A lone tryptophan sits among the arginines and lysines of the binding site on this target, a RelE/StbE family mRNA interferase toxin from a type II toxin-antitoxin system of the Terrabacteria group. The binder is a helical miniprotein of 90 residues. All structures and binding effects described here are computed, and none has been measured.

Target sequence: MVYKLKYEKKAIKQIQKLDNSVKIMLKKWIEKNLLNTENPRIHGKALVGDKSGFWRYRIGNYRLITEIRDDELLIIAISFEHRSSVYKK

Starting binder: MSLEERIEKLLDEIDDFEDKLPKNLKYMYKKLSKEMKAAKTVKEKEAVIKKLEKEAKKNPKYAKQIKKIIELYKVYLEDFKEKEAKKAKQ

In silico complex, binder last:
Amino acid sequence: MVYKLKYEKKAIKQIQKLDNSVKIMLKKWIEKNLLNTENPRIHGKALVGDKSGFWRYRIGNYRLITEIRDDELLIIAISFEHRSSVYKK
Amino acid sequence: MSLEERIEKLLDEIDDFEDKLPKNLKYMYKKLSKEMKAAKTVKEKEAVIKKLEKEAKKNPKYAKQIKKIIELYKVYLEDFKEKEAKKAKQ
Repeated sequence: MVYKLKYEKKAIKQIQKLDNSVKIMLKKWIEKNLLNTENPRIHGKALVGDKSGFWRYRIGNYRLITEIRDDELLIIAISFEHRSSVYKK
Repeated sequence: MSLEERIEKLLDEIDDFEDKLPKNLKYMYKKLSKEMKAAKTVKEKEAVIKKLEKEAKKNPKYAKQIKKIIELYKVYLEDFKEKEAKKAKQ
């Protein structure tokens, strides 16, 4: 059984503002790891509720947050952000 | 700080060193991460944490980094225990 991928408006807006090289990197990573996947969690780590809920994926210096809804076989891209907020430098 | 915020902070800290770990410790972390995801009981999750604690003792040069991963898994265990306690009260 495979999961389908959808994007929230917030994630779409964040991605549209990125340099093209980052968009290409994200597209390739998503196509390889999340598109029509049977295992949406294998390359990510849970934020809370490790069976369903919000998941975090490391893609270069960016972080993708998703919500996984197993009953709908759905991965929802919530946000895509640079990790710069961690260190305030 | 919420459990989600604690987990995100710990993951960001681990991101800083994960790629710099020697290959054997990277492999160990990947293996234990899969075990943690597959663990369905408190005992199984605790066993994964105990394996990490043994690795920290074996690898004093990287003990600080391994202890950060242990801290993450303890937060995952804390979350799991809270959800199991809620099920028991229903």

The target's strands carry the tryptophan, W55, along with R56, R58 and R63. A helix contributes R83, and loop residues from N39 to S52 complete the site. Each mutant is made from, and compared with, the template: the best binder so far, initially the starting design. Edited positions always belong to the binder.

## Mutant 1: positions 16, 34 and 37

The edits are D to E at position 16, K to E at position 34 and K to Y at position 37. D16, in helix 1, forms a salt bridge with target R83. In helix 2, K34 has no lasting contact, while K37 rests on target W55 and hydrogen-bonds to the target backbone at R41, I42 and G44.

The modelled interface improves greatly, and this mutant becomes the template. E16 keeps the bridge, E34 grazes target I42, and Y37 lies against target R41, A46 and W55, hydrogen-bonding to R41. The ring plausibly fills this patch better than lysine, but three edits and a shifted pose leave the credit uncertain.

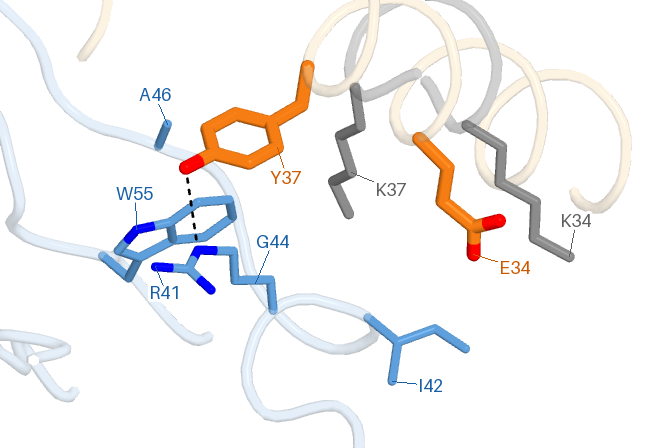
K to Y at position 37 and K to E at position 34, with old side chains gray, new ones orange, and target R41, I42, G44, A46 and W55 blue. Each close-up shows one of several predicted models, with close polar atoms joined by dashes; the text counts only contacts that most of the models share.

## Mutant 2: position 37

A single edit, Y to R at position 37, replaces the ring that contacts target R41, A46 and W55.

The predicted effect is strongly negative. R37 retains only the contact with target W55. The site seems to want tyrosine's broad face and hydroxyl group, and a positive charge near target R41 may add repulsion.

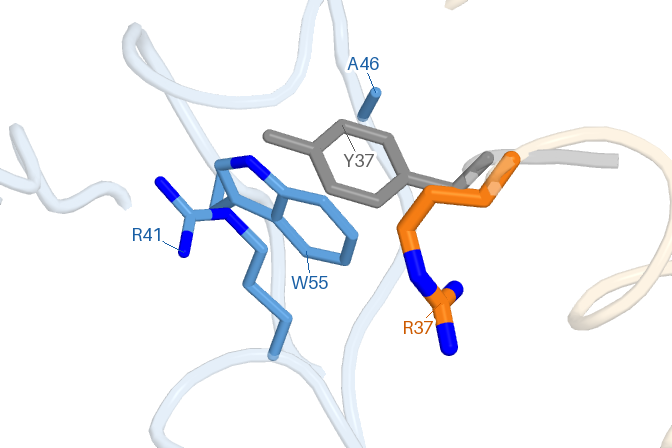
Y to R at position 37, with target R41, A46 and W55.

## Mutant 3: positions 4, 29 and 76

This mutant combines E to K at position 4, Y to R at position 29 and Y to K at position 76. E4 touches target V48 and bonds to the backbone of target D50, close to its negative charge. Y29 leans on target K45. Y76, in helix 4, covers target A46 and V48 and hydrogen-bonds to the A46 backbone.

It is expected to be a much weaker binder, and no reliable binding arrangement emerges. Trading two rings and an acid for positive side chains probably suits this basic site poorly.

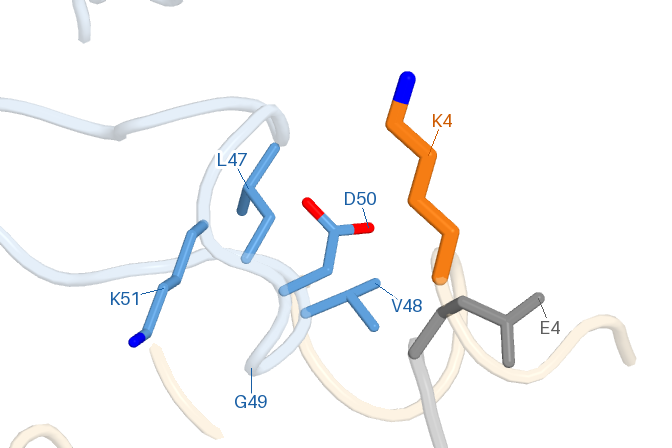
E to K at position 4, with target L47, V48, G49, D50 and K51.

## Mutant 4: positions 37 and 83

Y to M at position 37 accompanies K to N at position 83. Y37 contacts target R41, A46 and W55, and K83 hydrogen-bonds to target S52.

The modelled interface deteriorates sharply. M37 reaches only target W55, and N83 has no stable partner. Methionine loses the same contacts as arginine did, suggesting that hydrophobicity cannot replace the tyrosine, although the second edit may contribute.

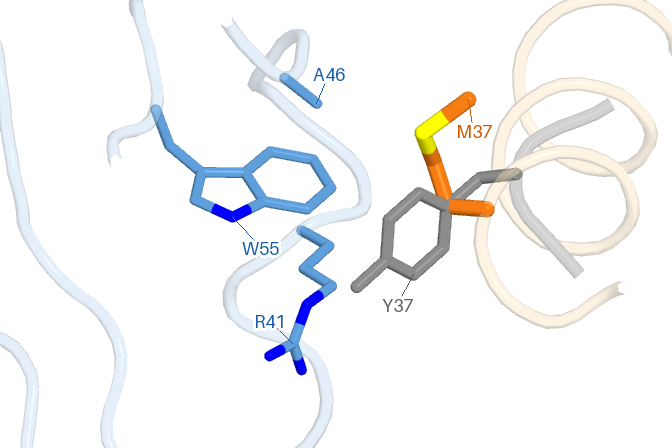
Y to M at position 37, beside target R41, A46 and W55.

## Mutant 5: positions 4, 18 and 34

Here the edits are E to N at position 4, E to D at position 18 and E to A at position 34. E4 meets target V48 and D50, while E18 and E34 only brush target R58 and I42, respectively.

The combination is predicted to be harmful. N4 touches target V48 and K51 and bonds to the V48 backbone, and D18 bridges to target R58. However, A34 has no steady contact and binder E8 leaves target K51. These mixed changes do not clearly explain the result.

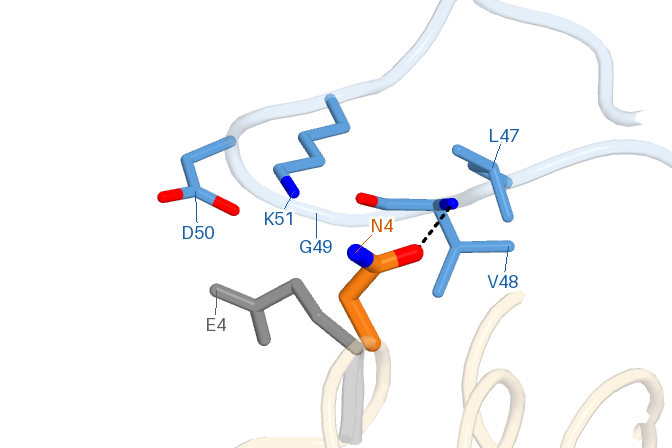
E to N at position 4, with target residues L47 through K51.

## Mutant 6: positions 16, 76 and 83

E to D at position 16 joins Y to K at position 76 and K to E at position 83. On the target, E16 pairs with R83, Y76 covers A46 and V48, and the binder's K83 bonds to S52.

The predicted effect is large and negative. D16 keeps its bridge, but E83 loses contact. K76 still bonds to the target A46 backbone without the ring's packing, which hints that the hydrogen bond alone is insufficient.

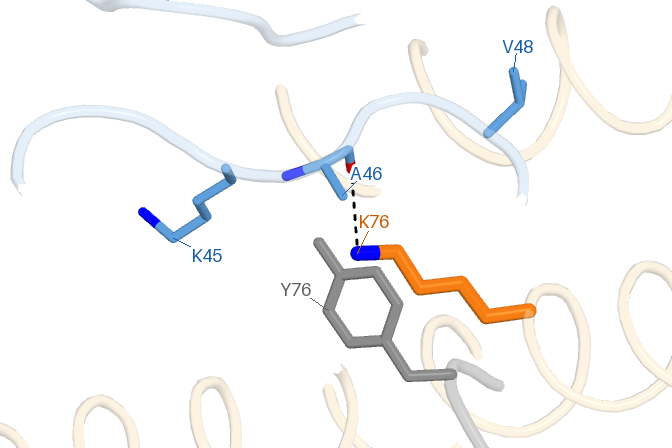
Y to K at position 76, with target K45, A46 and V48.

## Mutant 7: position 7

I to V at position 7 shortens a helix 1 side chain that rests on target V48.

The edit is predicted to be helpful and enters the template. V7 still meets target V48, while binder E4 loses its bond to the target D50 backbone. The smaller side chain may fit more comfortably, but the contacts show no clear cause.

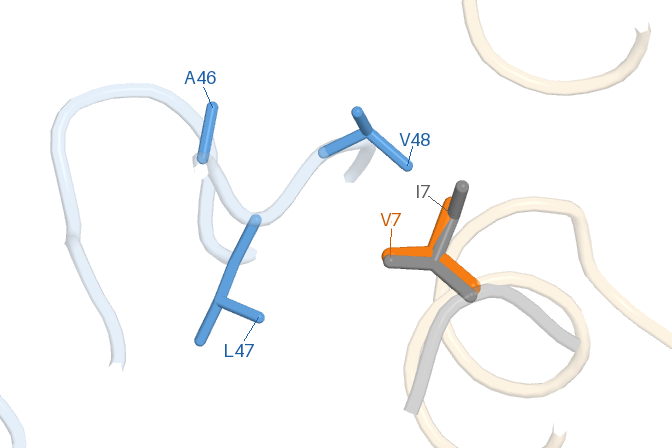
I to V at position 7, beside target A46, L47 and V48.

## Mutant 8: position 79

D to H at position 79 replaces a helix 4 acid that also lies against target V48.

The modelled interface deteriorates. H79 keeps that contact, but binder K83 loses its hydrogen bond to target S52. The aspartate, one helical turn away, may help hold that lysine in place.

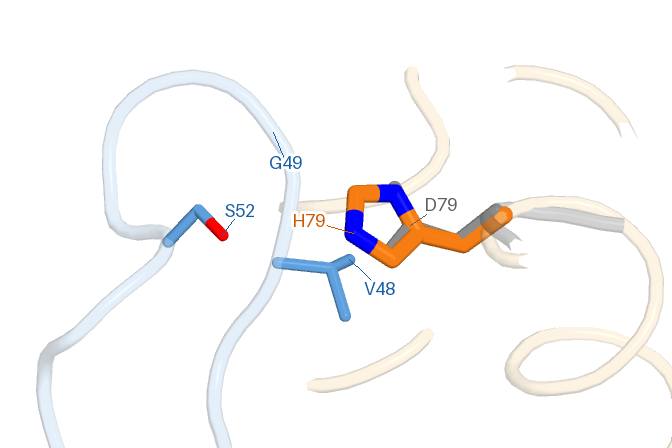
D to H at position 79, with target V48, G49 and S52.

## Mutant 9: positions 4, 34 and 76

The edits are E to K at position 4, E to K at position 34 and Y to K at position 76. In this template, E4 forms a salt bridge with target K51, E34 grazes target I42, and Y76 covers target A46 and V48.

A far weaker binder is expected, with no dependable placement on the target. As in mutant 3, added positive charge and a missing ring are likely causes that cannot be separated.

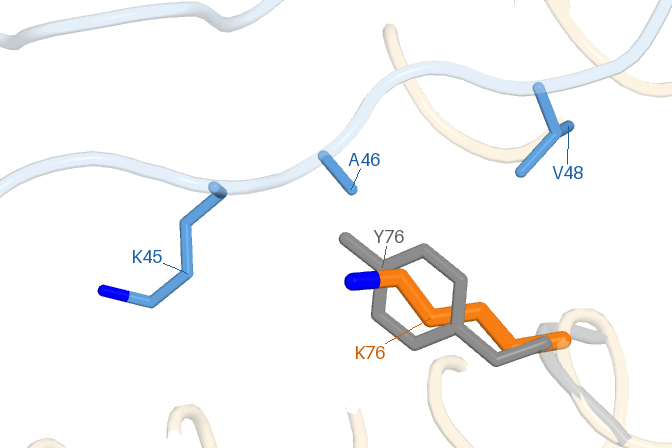
Y to K at position 76, laid onto the template's pose, with target K45, A46 and V48.

## Mutant 10: positions 11, 33 and 34

This mutant carries L to A at position 11, S to K at position 33 and E to P at position 34. L11 lies against target K45 and R56, S33 meets the same K45, and E34 skims target I42.

The predicted effect is negative, even though K33 bonds to the target backbone at I42 and G44 and helix 1 gains salt bridges. Binder A11 and Y29 both lose target K45, and P34 just reaches target N39. Lost leucine packing or proline strain in helix 2 could outweigh the gains.

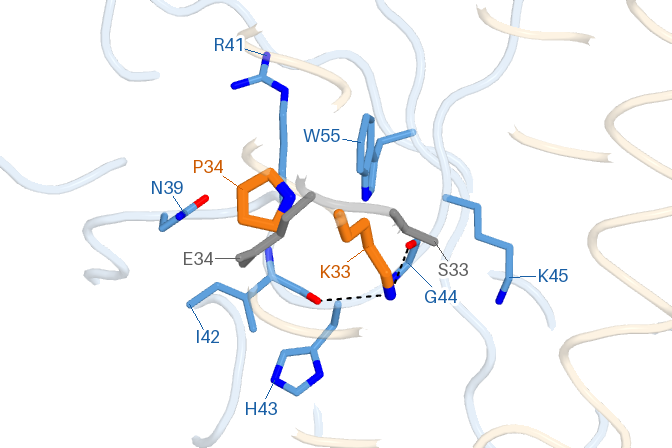
S to K at position 33 and E to P at position 34, with target N39, R41 through K45, and W55.

## Mutant 11: positions 18 and 34

E to D at position 18 is paired with E to Q at position 34. E18 now lies along target R58 and bridges to it, while E34 lightly touches target I42.

The pair is predicted to be harmless but brings no gain, so the template stays. D18 preserves the bridge and Q34 settles against target I42. Either acid appears adequate at position 18.

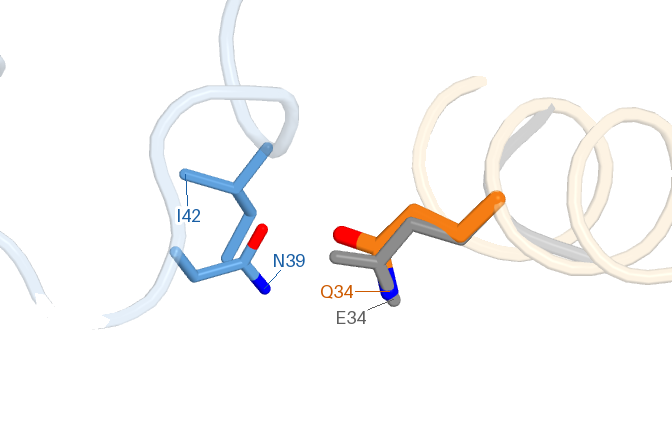
E to Q at position 34, with target N39 and I42.

## Mutant 12: positions 15, 76 and 79

The edits are D to N at position 15, Y to R at position 76 and D to I at position 79. D15 forms salt bridges with target R56, R58 and R63. Y76 contacts target A46 and shares target V48 with D79.

Together they are predicted to be very harmful, and the binder's placement becomes uncertain. Neutralizing the acid amid the arginines is plausibly costly, but either helix 4 edit could also be responsible.

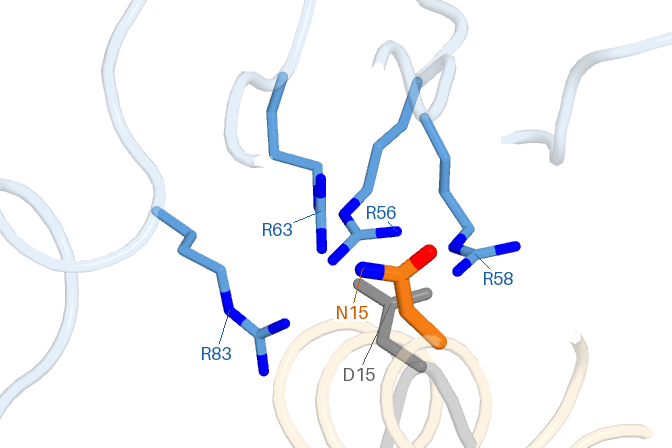
D to N at position 15, laid onto the template's pose, with target R56, R58, R63 and R83.

## Mutant 13: position 16

E to Y at position 16 replaces the acid that pairs with target R83.

The modelled interface is essentially unchanged in quality, and the template is retained. Y16 scarcely reaches the arginine, so this salt bridge appears dispensable.

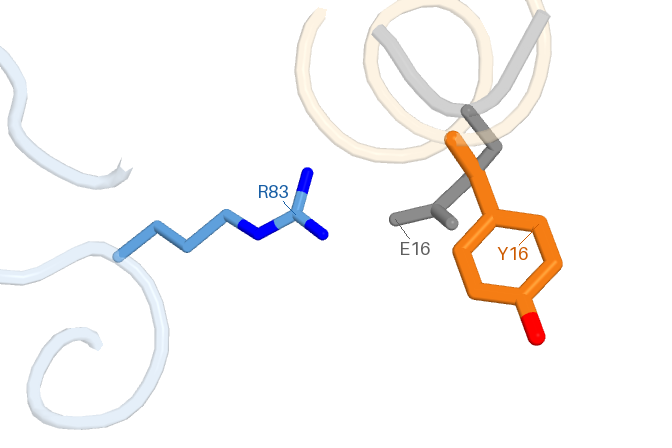
E to Y at position 16, beside target R83.

## Mutant 14: positions 32 and 34

Helix 2 receives L to A at position 32 and E to Y at position 34. L32 has no regular target contact, and E34 only brushes target I42.

This mutant is expected to be a stronger binder and becomes the template. Y34 spreads over target N39, R41 and I42, and binder K30 gains packing and a hydrogen bond with target H43. Since A32 stays off the interface, the ring's coverage of the loop is the likelier cause, though an indirect effect of the alanine remains possible.

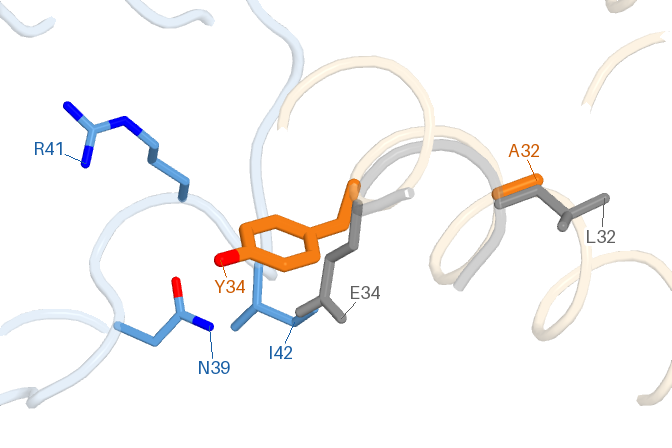
E to Y at position 34 and L to A at position 32, with target N39, R41 and I42.

## Mutant 15: positions 19, 30 and 33

D to Q at position 19 comes with K to W at position 30 and S to Q at position 33. D19 bridges to target R58, K30 contacts target I42 and H43, and S33 touches target K45.

The predicted effect is severely negative, leaving no trustworthy pose to inspect. Larger side chains may crowd the loop, while glutamine cannot supply the charge that paired with target R58.

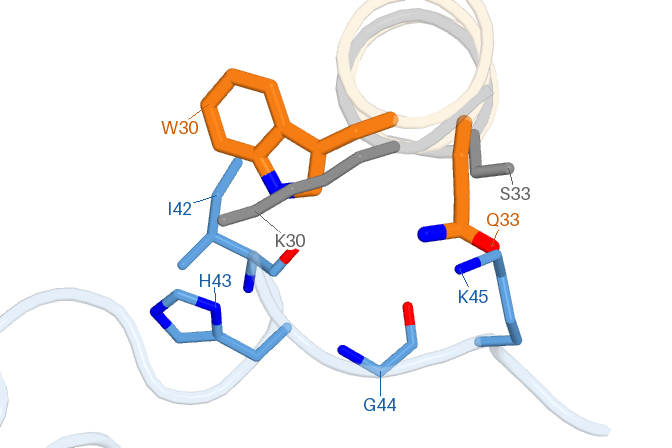
K to W at position 30 and S to Q at position 33, laid onto the template's pose, with target I42 through K45.

## Mutant 16: positions 11, 18 and 76

The edits are L to F at position 11, E to D at position 18 and Y to L at position 76. L11 meets target K45 and R56, E18 pairs with target R58, and Y76 engages target A46 and V48.

Much weaker binding is expected, and no convincing pose is found. Because D18 is tolerated in mutant 11, suspicion falls on the bulk of F11 and the loss of the Y76 ring and hydroxyl.

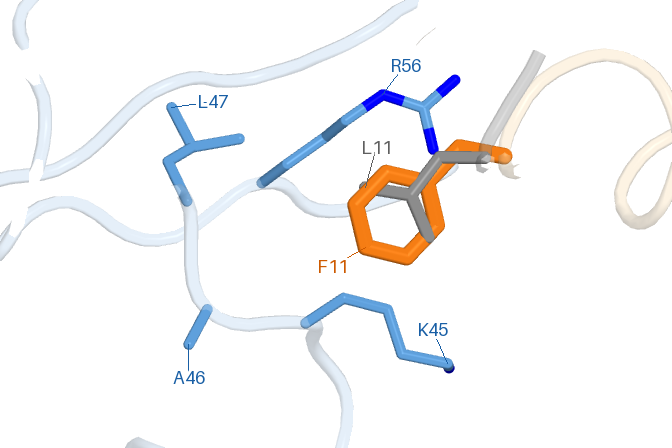
L to F at position 11, with target K45, A46, L47 and R56.

## Mutant 17: positions 34 and 79

Y to K at position 34 is combined with D to A at position 79. Y34 covers target N39, R41 and I42, and D79 touches target V48.

The modelled interface deteriorates. A79 keeps its contact, but K34 finds no steady partner and binder K30 loses its packing on target I42 and H43. Binder K83 also releases target S52, as in mutant 8, so both edits may carry a cost.

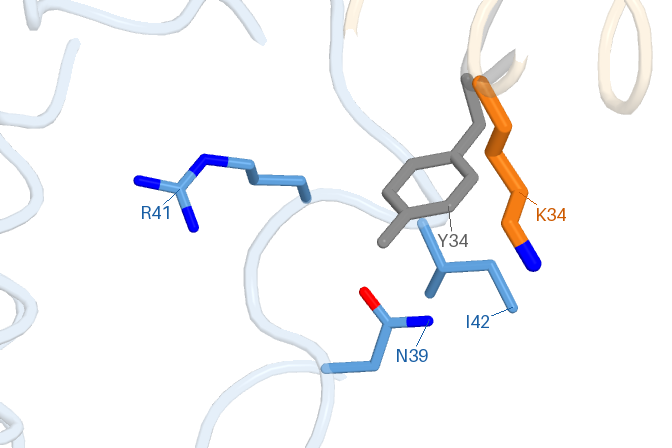
Y to K at position 34, with target N39, R41 and I42.

## What the target wants

Mutant 14 is the best design overall, expected to be a far stronger binder than the start, with a confidently predicted interface. It carries forward V7, E16, A32, Y34 and Y37.

Final binder: MSLEERVEKLLDEIDEFEDKLPKNLKYMYKKASYEMYAAKTVKEKEAVIKKLEKEAKKNPKYAKQIKKIIELYKVYLEDFKEKEAKKAKQ

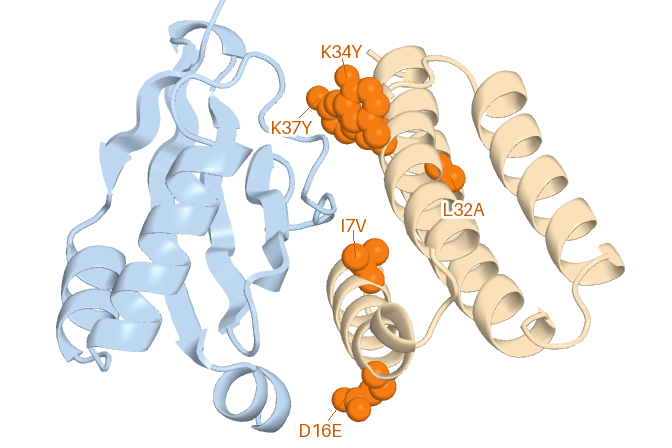
The final complex, with the target pale blue, the binder pale orange and side chains that differ from the start as orange spheres.

The predictions favor an acidic helix 1 facing the target's arginines. Binder D15 engages target R56, R58 and R63, supported by binder D12, E18 and D19. Position 18 appears to accept either acid, and position 16 need not be charged. Modest aliphatic side chains, V7 and L11, supply the neighboring packing.

Along the target loop, the predictions favor tyrosines. Binder Y37, against target R41 and W55, has the most direct support. Binder Y34 covers target N39, R41 and I42, while binder Y76 combines packing on target A46 and V48 with a backbone hydrogen bond. Every mutant lacking Y76 fares much worse, although each carries other edits too. Binder K30, S33, D79 and K83 appear worth keeping around these rings.

The predictions argue against replacing those tyrosines with flexible or positive side chains. More tentatively, since these edits come only in combinations, they also discourage neutralizing the acids at positions 15 and 19, adding bulk at positions 11, 30 and 33, and placing proline in helix 2.